Target, a RelE/ParE family toxin from a type II toxin-antitoxin system of Hyphobacterium: MPRFRLSREAASDIEAIAHYTVEQWGDAQAIAYIDGLRATCEQIANHPELGVLIDGFEGKVRRFRSGHHVLHYRVRDGVMEIIAFRHKRSRKA

Starting binder, a nanobody (VHH) numbered sequentially along its chain: QVQLQESGGGLVQPGGSLRLSCAASGTISRDSVIGWYRQAPGKERELVASIILENFKIYAESVEGRFTISRDNVKNTLYLQMNSLKPEDTAMYYCRDRNSDSWGQGTQVTVSS

Predicted starting complex, target first:
Amino acid sequence: MPRFRLSREAASDIEAIAHYTVEQWGDAQAIAYIDGLRATCEQIANHPELGVLIDGFEGKVRRFRSGHHVLHYRVRDGVMEIIAFRHKRSRKA
Amino acid sequence: QVQLQESGGGLVQPGGSLRLSCAASGTISRDSVIGWYRQAPGKERELVASIILENFKIYAESVEGRFTISRDNVKNTLYLQMNSLKPEDTAMYYCRDRNSDSWGQGTQVTVSS
């Protein structure tokens, strides 16, 4: 059973991040960075309360920082869902 | 430039299984973002599953637990194992390498009783 799932938007985000990080940092650093994002997804799936609750969203959305990105997520039907990966300097982070 | 060719589609009953293959003309590198997409008539093409770089696998919610993506780096082939197929899985399935922005020609999967 998966410990977390990605929304359609989050799946697109992580593909774009992978492409960008390969271009900017090369293969080895990009692989390490993406593995760090995956490990963070697993960490917050195990401990969903670690993220900061964002007021004003139905469904109790939380945010948690990993490197240069902020993960937006929620727990729905007992499953942690990653809603988006936002760059830390994005106005939507 | 990678050329991609899908195979393994067909007609199958609900609950059945199929395995799609995507043969690549060259080496699928460790920096690849390569995956499967599908498009049903009248709908937008959507992600089904992707392998991000070496080993980060992601799946659309609608297929998680039923589909498994894998690749064979010796054969330069990407696979999609599809189990517990449903009528809503009916679509043209495409292989895509995002790094080269290459698409295969597609293989039809039809799930019908």

The site lay mostly on the target's helices. Nonpolar target residues such as Phe4, Ile14, Ala18, Val22, Ile31 and Ile34 were interspersed with charged ones, including Arg8, Glu15, Asp27, Asp35 and Arg38. All structures and binding outcomes here came from computation, not measurement. Every edit was made in the binder, and each mutant was built on and compared with the running best.

## Mutant 1

R30F/I52T/F56I changed three contacts: Arg30 had touched target Ile31, Ile52 target Glu15, and Phe56 target Phe4, Ile14, Ile34 and Arg38. Predicted binding was reduced. No reliable pose emerged, so the loss could not be traced to one edit.

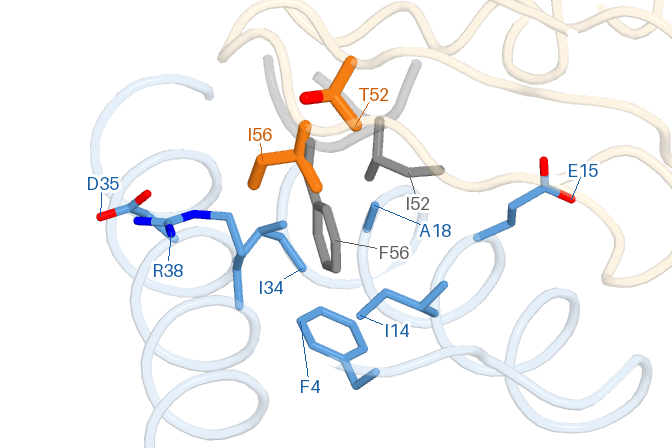
F56I and I52T overlaid on the earlier pose near target Phe4, Ile14, Glu15 and Ile34, with old side chains gray, new ones orange and target residues blue. These views use one predicted model apiece and draw its polar contacts as dashes; the description keeps to bonds found in a majority of the models.

## Mutant 2

In V33R/F56K/R98F/N99S, Val33 and Arg98 had contacted target Glu15, the latter through a salt bridge. Phe56 had occupied the nonpolar patch, and Asn99 had grazed target His19. The calculation disfavored the mutant and left its placement uncertain. Burying a lysine and removing the salt bridge were both plausible costs.

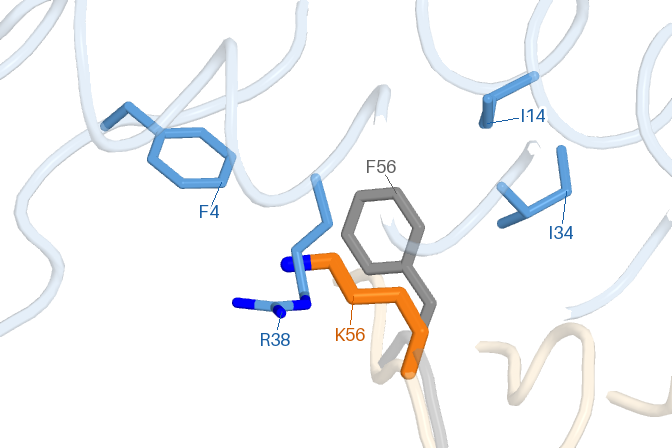
F56K overlaid on the earlier pose, among target Phe4, Ile14, Ile34 and Arg38.

## Mutant 3

R98K exchanged the CDR3 arginine paired with target Glu15. Predicted binding improved, making this the running best. Lysine kept the salt bridge, and Phe56 gained target Leu6 and Leu37, although binder Tyr37 and Ser50 lost hydrogen bonds to Glu15. The slimmer cation may have let the binder settle better against the nonpolar patch.

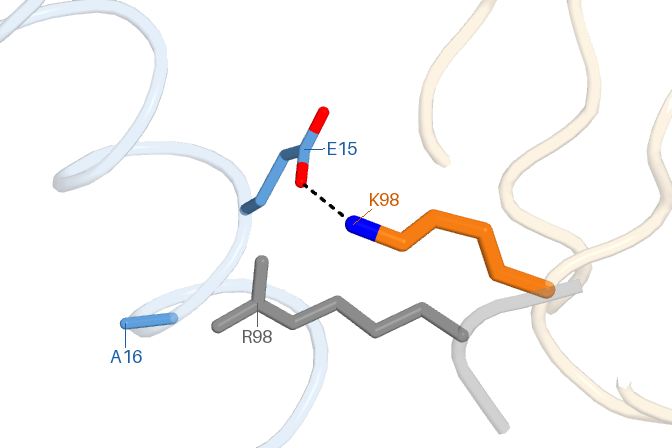
R98K beside target Glu15 and Ala16.

## Mutant 4

V33T replaced a CDR1 valine that rested against target Glu15. The result was a predicted loss. Threonine made no persistent target contact, so in this background its hydroxyl apparently offered nothing in return for the lost packing.

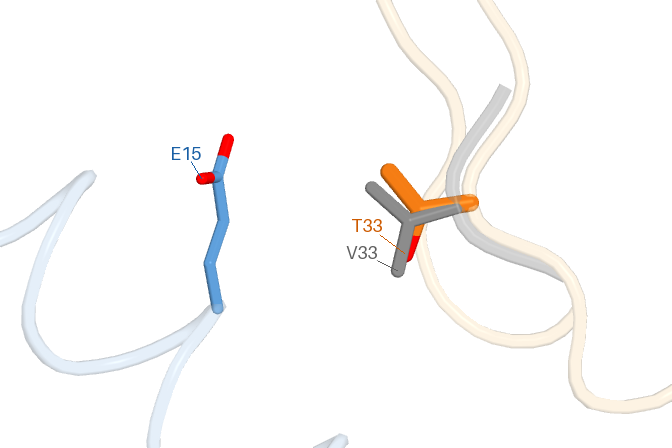
V33T near target Glu15.

## Mutant 5

R30W/V33I/I52L/N55P altered both CDR1 and CDR2. Arg30 had met target Ile31, Val33 and Ile52 had flanked target Glu15, and Asn55 had brushed target Ile31, Asp35 and Arg38. Predicted binding fell sharply. Without a dependable pose, the cause remained open, though proline could have distorted CDR2.

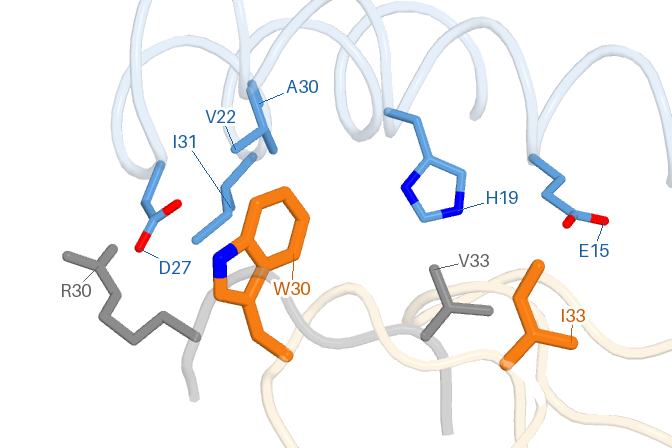
R30W and V33I near target Glu15, Val22, Asp27 and Ile31.

## Mutant 6

V33T/L53V/N55R/Y59F included Leu53, which had covered target Ala18, Val22, Ala30, Ile31 and Ile34. Val33 had touched target Glu15, Asn55 had only skimmed the surface, and Tyr59 had made no lasting contact. The mutant was predicted to bind more tightly, and all four edits were carried forward.

Arg55 packed against target Ile34, formed a salt bridge with Asp35 and made a backbone hydrogen bond to Arg38. That may have outweighed the sparse contacts of Val53 and Thr33, but no edit was isolated here.

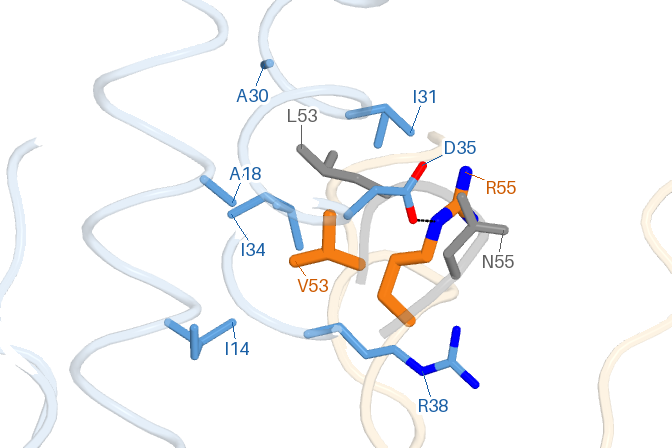
L53V and N55R near target Ala18, Ile34, Asp35 and Arg38.

## Mutant 7

T33R/R55Y/F56Y replaced Thr33, at the fringe of target Glu15, and Arg55, the partner of target Asp35. It also changed Phe56, whose pocket now included target Cys41 and Phe85. A large predicted loss followed, with no trustworthy pose. Tyrosine could not supply the charge at 55, and its hydroxyl may have suited the pocket at 56 poorly.

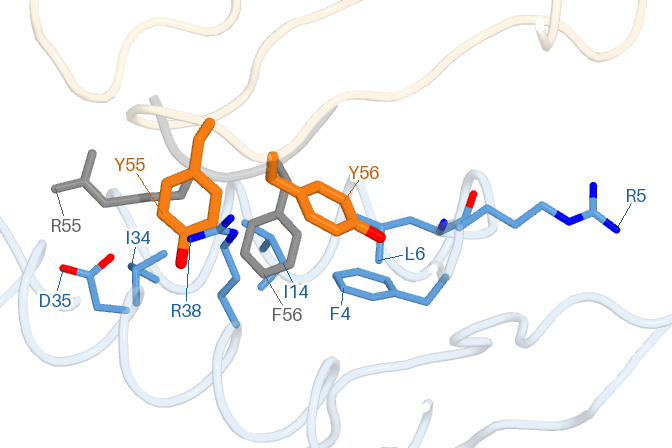
F56Y and R55Y overlaid on the earlier pose near target Phe4, Ile14, Ile34 and Asp35.

## Mutant 8

D31E/R55K/K98R preserved every charge. Asp31 had touched target Val22, while Arg55 and Lys98 had paired with target Asp35 and Glu15. The calculation strongly disfavored it.

Both salt bridges survived, but Lys55 lacked the backbone hydrogen bond to target Arg38, and Glu31 approached the like charge of target Asp27. Those changes, along with reversing the earlier R98K gain, probably added up.

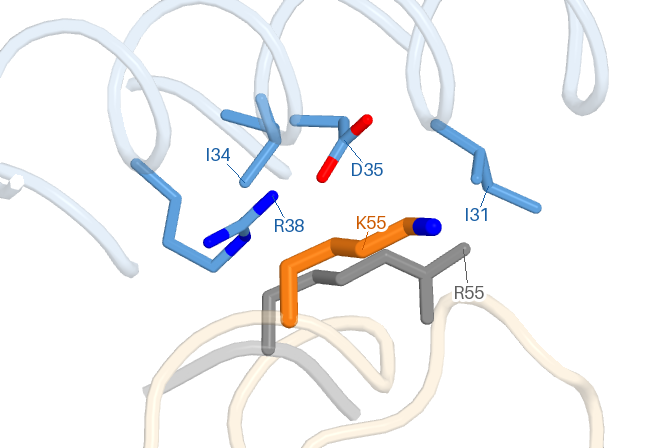
R55K beside target Ile31, Ile34, Asp35 and Arg38.

## Mutant 9

D31L replaced the CDR1 aspartate lying against target Val22. It gave a predicted gain and became the running best. Leucine reached target Val22, Asp27 and Ile31. The likely benefit was extra nonpolar packing, together with removal of a negative charge near an acidic residue.

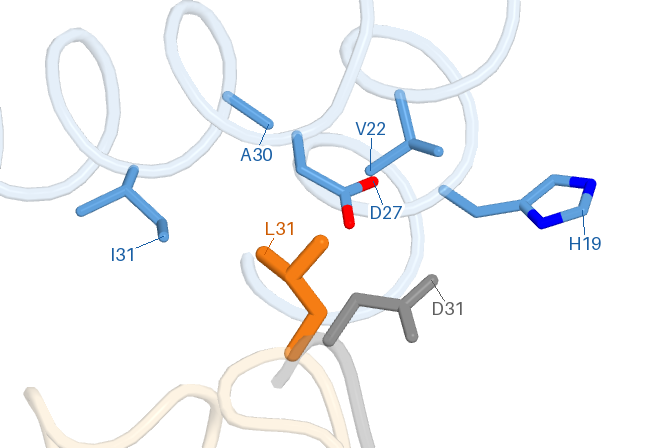
D31L among target Val22, Asp27, Ala30 and Ile31.

## Mutant 10

T33A/F56W/I58S changed Thr33, by now hydrogen-bonded to target Glu15, along with the pocket residue Phe56 and Ile58, which lay against target Arg8. Predicted binding was greatly reduced.

Tryptophan touched the same target residues as phenylalanine, but Ala33 lost the hydrogen bond, Ser58 only grazed target Ala11, and Arg55 lost packing. The larger ring may have displaced its neighbor while the smaller residues gave up contacts.

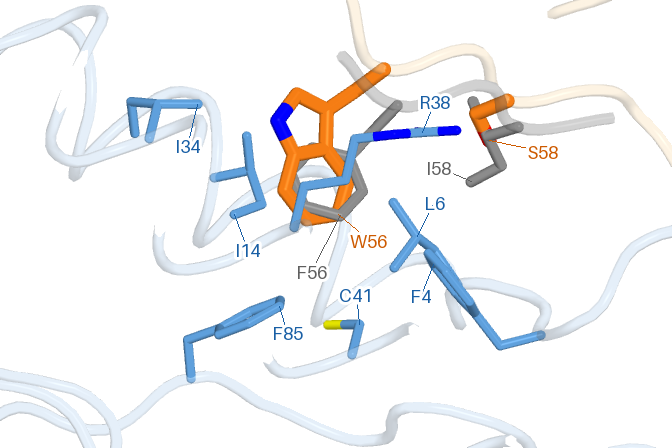
F56W and I58S near target Phe4, Leu6, Ile14, Ile34 and Phe85.

## Mutant 11

Before R30Y/L31W/I52F/I58N, Arg30 and Leu31 had contacted the target around Ile31, Ile52 had touched target Ala11 and Ile14, and Ile58 target Arg8. The mutant was predicted to bind far more weakly.

Trp31 gained packing and hydrogen bonds to target His19 and Asp27. However, Asn58 made little contact, and Phe56 lost target Cys41 and Phe85. The added bulk may have lifted Phe56 partly out of its pocket.

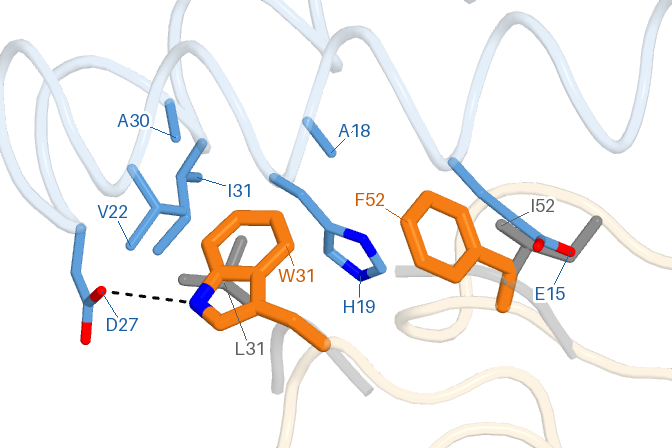
L31W and I52F near target Glu15, Ala18, His19, Val22 and Asp27.

## Mutant 12

L31S/I52S/V53I/F56W altered four nonpolar contacts: Leu31 near target Val22, Ile52 on target Ala11 and Ile14, Val53 on target Ile34, and Phe56 in the pocket. The predicted loss was large, and the complex could not be modelled with confidence. Two serines probably stripped away useful hydrophobic surface.

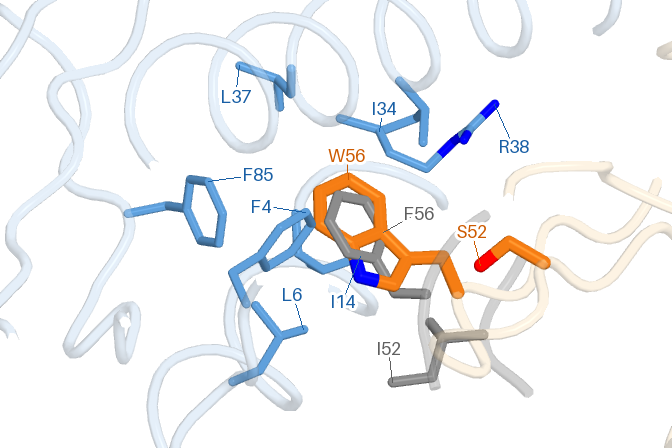
F56W and I52S near target Phe4, Leu6, Ile14 and Ile34.

## Mutant 13

I52V shortened the CDR2 side chain touching target Ala11 and Ile14. Predicted binding declined. Valine kept Ile14 but lost Ala11, and binder Ile58 shifted from target Arg8 to Leu6. The extra carbon of isoleucine seemed to fill useful space.

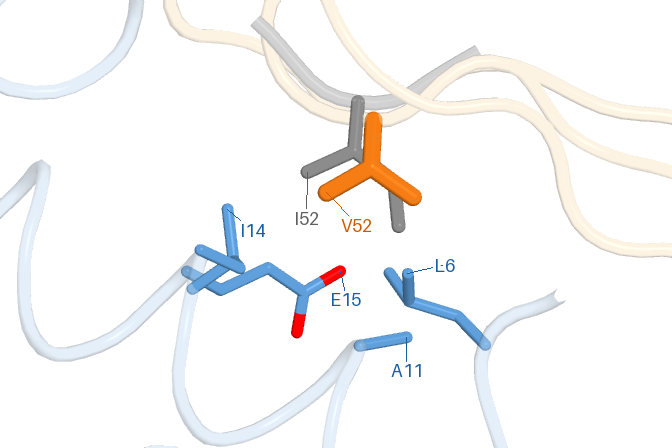
I52V beside target Leu6, Ala11, Ile14 and Glu15.

## Mutant 14

R30V/V53I/F56Y/I58T replaced the residues meeting target Ile31, Ile34, the pocket and Arg8, respectively. It was heavily disfavored by the calculation and yielded no convincing pose. As in mutant 7, a hydroxyl in the pocket was a possible cause, untested on its own.

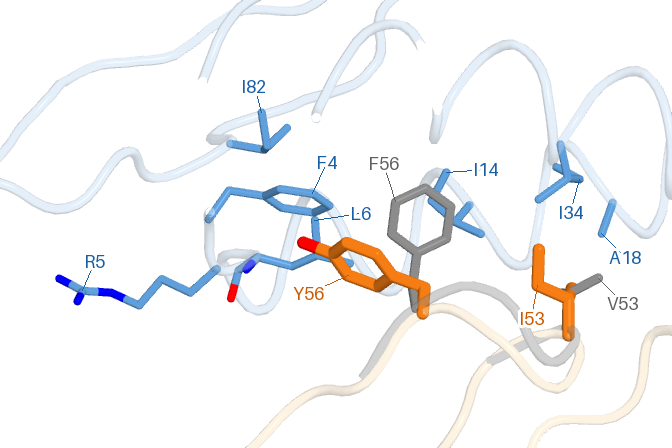
F56Y and V53I overlaid on the earlier pose near target Phe4, Leu6, Ile14 and Ile34.

## Mutant 15

I52V/F56R/K57R again shortened the residue on target Ala11 and Ile14, and changed both the pocket phenylalanine and Lys57, which lightly touched target Leu6. Predicted binding dropped steeply, and the pose was unresolved. The loss exceeded that of I52V alone, plausibly because a charged arginine suited the nonpolar pocket badly.

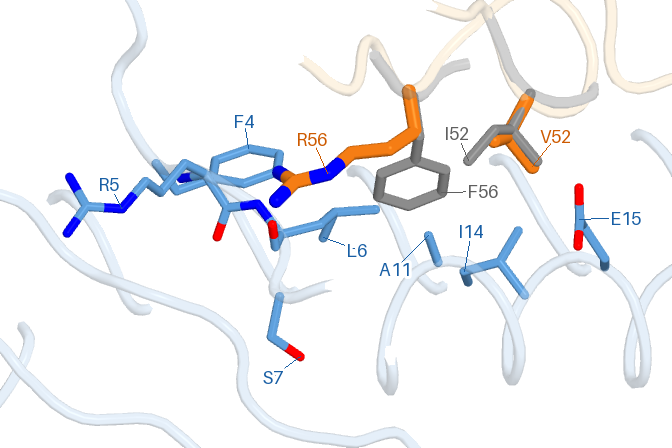
F56R and I52V overlaid on the earlier pose near target Phe4, Leu6, Ala11 and Ile14.

## Mutant 16

L31I swapped the leucine on target Val22, Asp27 and Ile31 for its isomer. Predicted binding was essentially unchanged, and leucine stayed. Isoleucine touched the same three residues, suggesting that size and nonpolar character mattered more here than branching.

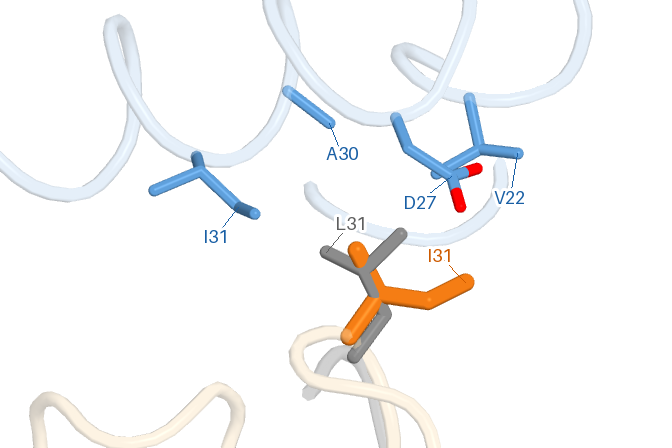
L31I among target Val22, Asp27, Ala30 and Ile31.

## Mutant 17

R55H replaced the arginine that contacted target Ile34, Asp35 and Arg38. This mutant was predicted to bind more weakly. Histidine still packed against all three but lost the salt bridge and the backbone hydrogen bond. Arginine's charge and reach therefore appeared to matter beyond packing.

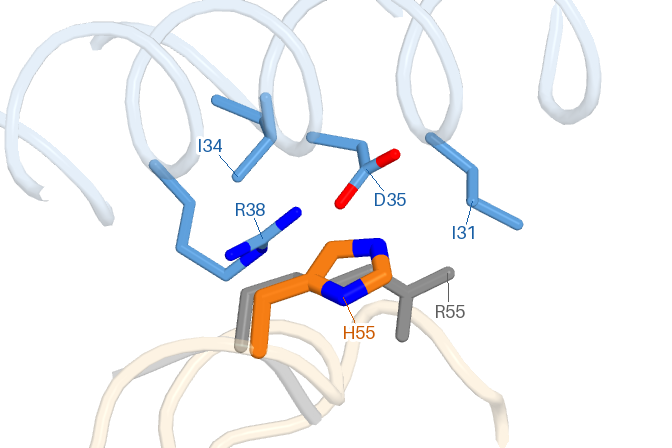
R55H beside target Ile31, Ile34, Asp35 and Arg38.

## Mutant 18

V53F/K57Q/I58Y changed three CDR2 residues with few contacts: Val53 on target Ile34, Lys57 at the edge of target Leu6, and Ile58 on target Arg8. The calculation favored it, and it became the running best.

Phe53 spanned target Ala18, Val22, Ala30, Ile31 and Ile34, the surface Leu53 had once covered. Tyr58 lay across target Leu6, Ser7, Arg8 and Ala11, while Gln57 remained peripheral. The two rings probably outweighed the loss of Thr33's hydrogen bond and of Leu31's contact with target Val22, though neither was tested alone.

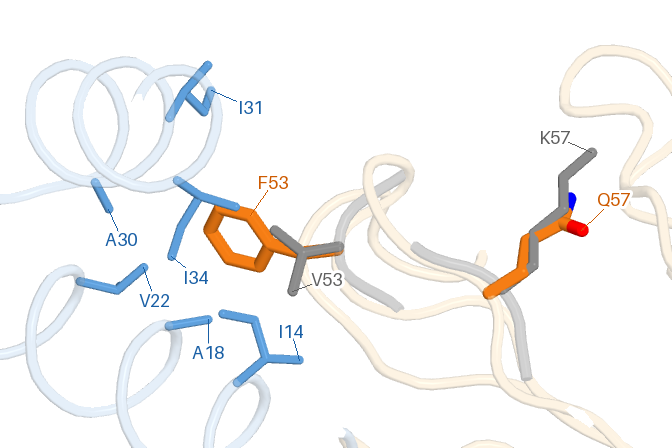
V53F and K57Q, with target Ala18, Val22, Ala30, Ile31 and Ile34.

## Mutant 19

F59W enlarged a residue that made a backbone hydrogen bond to target Arg5. Predicted binding stayed about the same, so phenylalanine was retained. Tryptophan kept that bond and added packing on target Pro2 and Arg5; the contacts did not explain why this brought no gain.

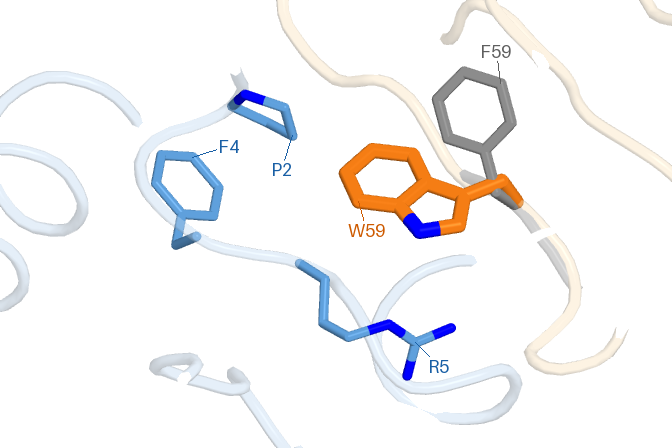
F59W near target Pro2, Phe4 and Arg5.

## The final design and the target's preferences

Mutant 18 was the overall best, with a confidently modelled interface and predicted binding far better than at the start. It carried D31L/V33T/L53F/N55R/K57Q/I58Y/Y59F/R98K.

Final binder: QVQLQESGGGLVQPGGSLRLSCAASGTISRLSTIGWYRQAPGKERELVASIIFERFQYFAESVEGRFTISRDNVKNTLYLQMNSLKPEDTAMYYCRDKNSDSWGQGTQVTVSS

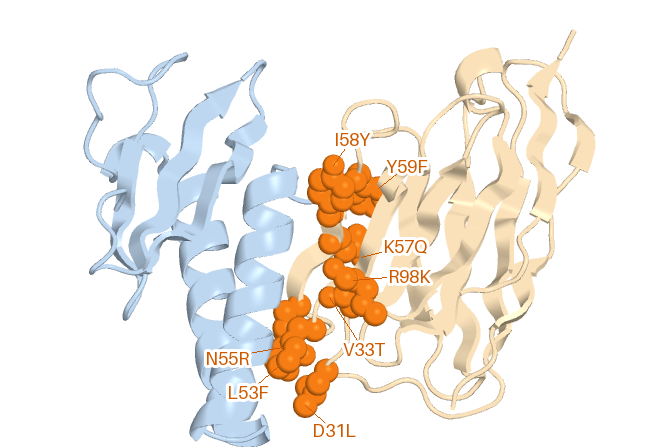
The final complex, with the target pale blue, the binder pale orange and side chains differing from the start as orange spheres.

The predictions favored an interface carried mainly by CDR2. At its center, binder Phe56 filled the pocket of target Phe4, Leu6, Ile14, Ile34, Leu37, Cys41 and Phe85. Every mutant that replaced it was disfavored, although each also carried other edits. Around it, the favored arrangement had isoleucine at 52 against target Ala11 and Ile14, and aromatic rings, introduced together, at 53 and 58. In CDR1, position 31 did best with leucine or isoleucine.

Two target acids were best met by particular cations: Asp35 by arginine at binder position 55, and Glu15 by lysine at 98. Binder framework residues Glu61 and Glu64 added salt bridges to target Arg76 and Arg5.

The calculations argued against an acid at binder position 31, shortening 52 and losing the arginine at 55. Less directly, they discouraged charge or a hydroxyl at 56 and small polar residues at 58. Extra bulk was not favored where it coincided with Phe56 losing pocket contacts.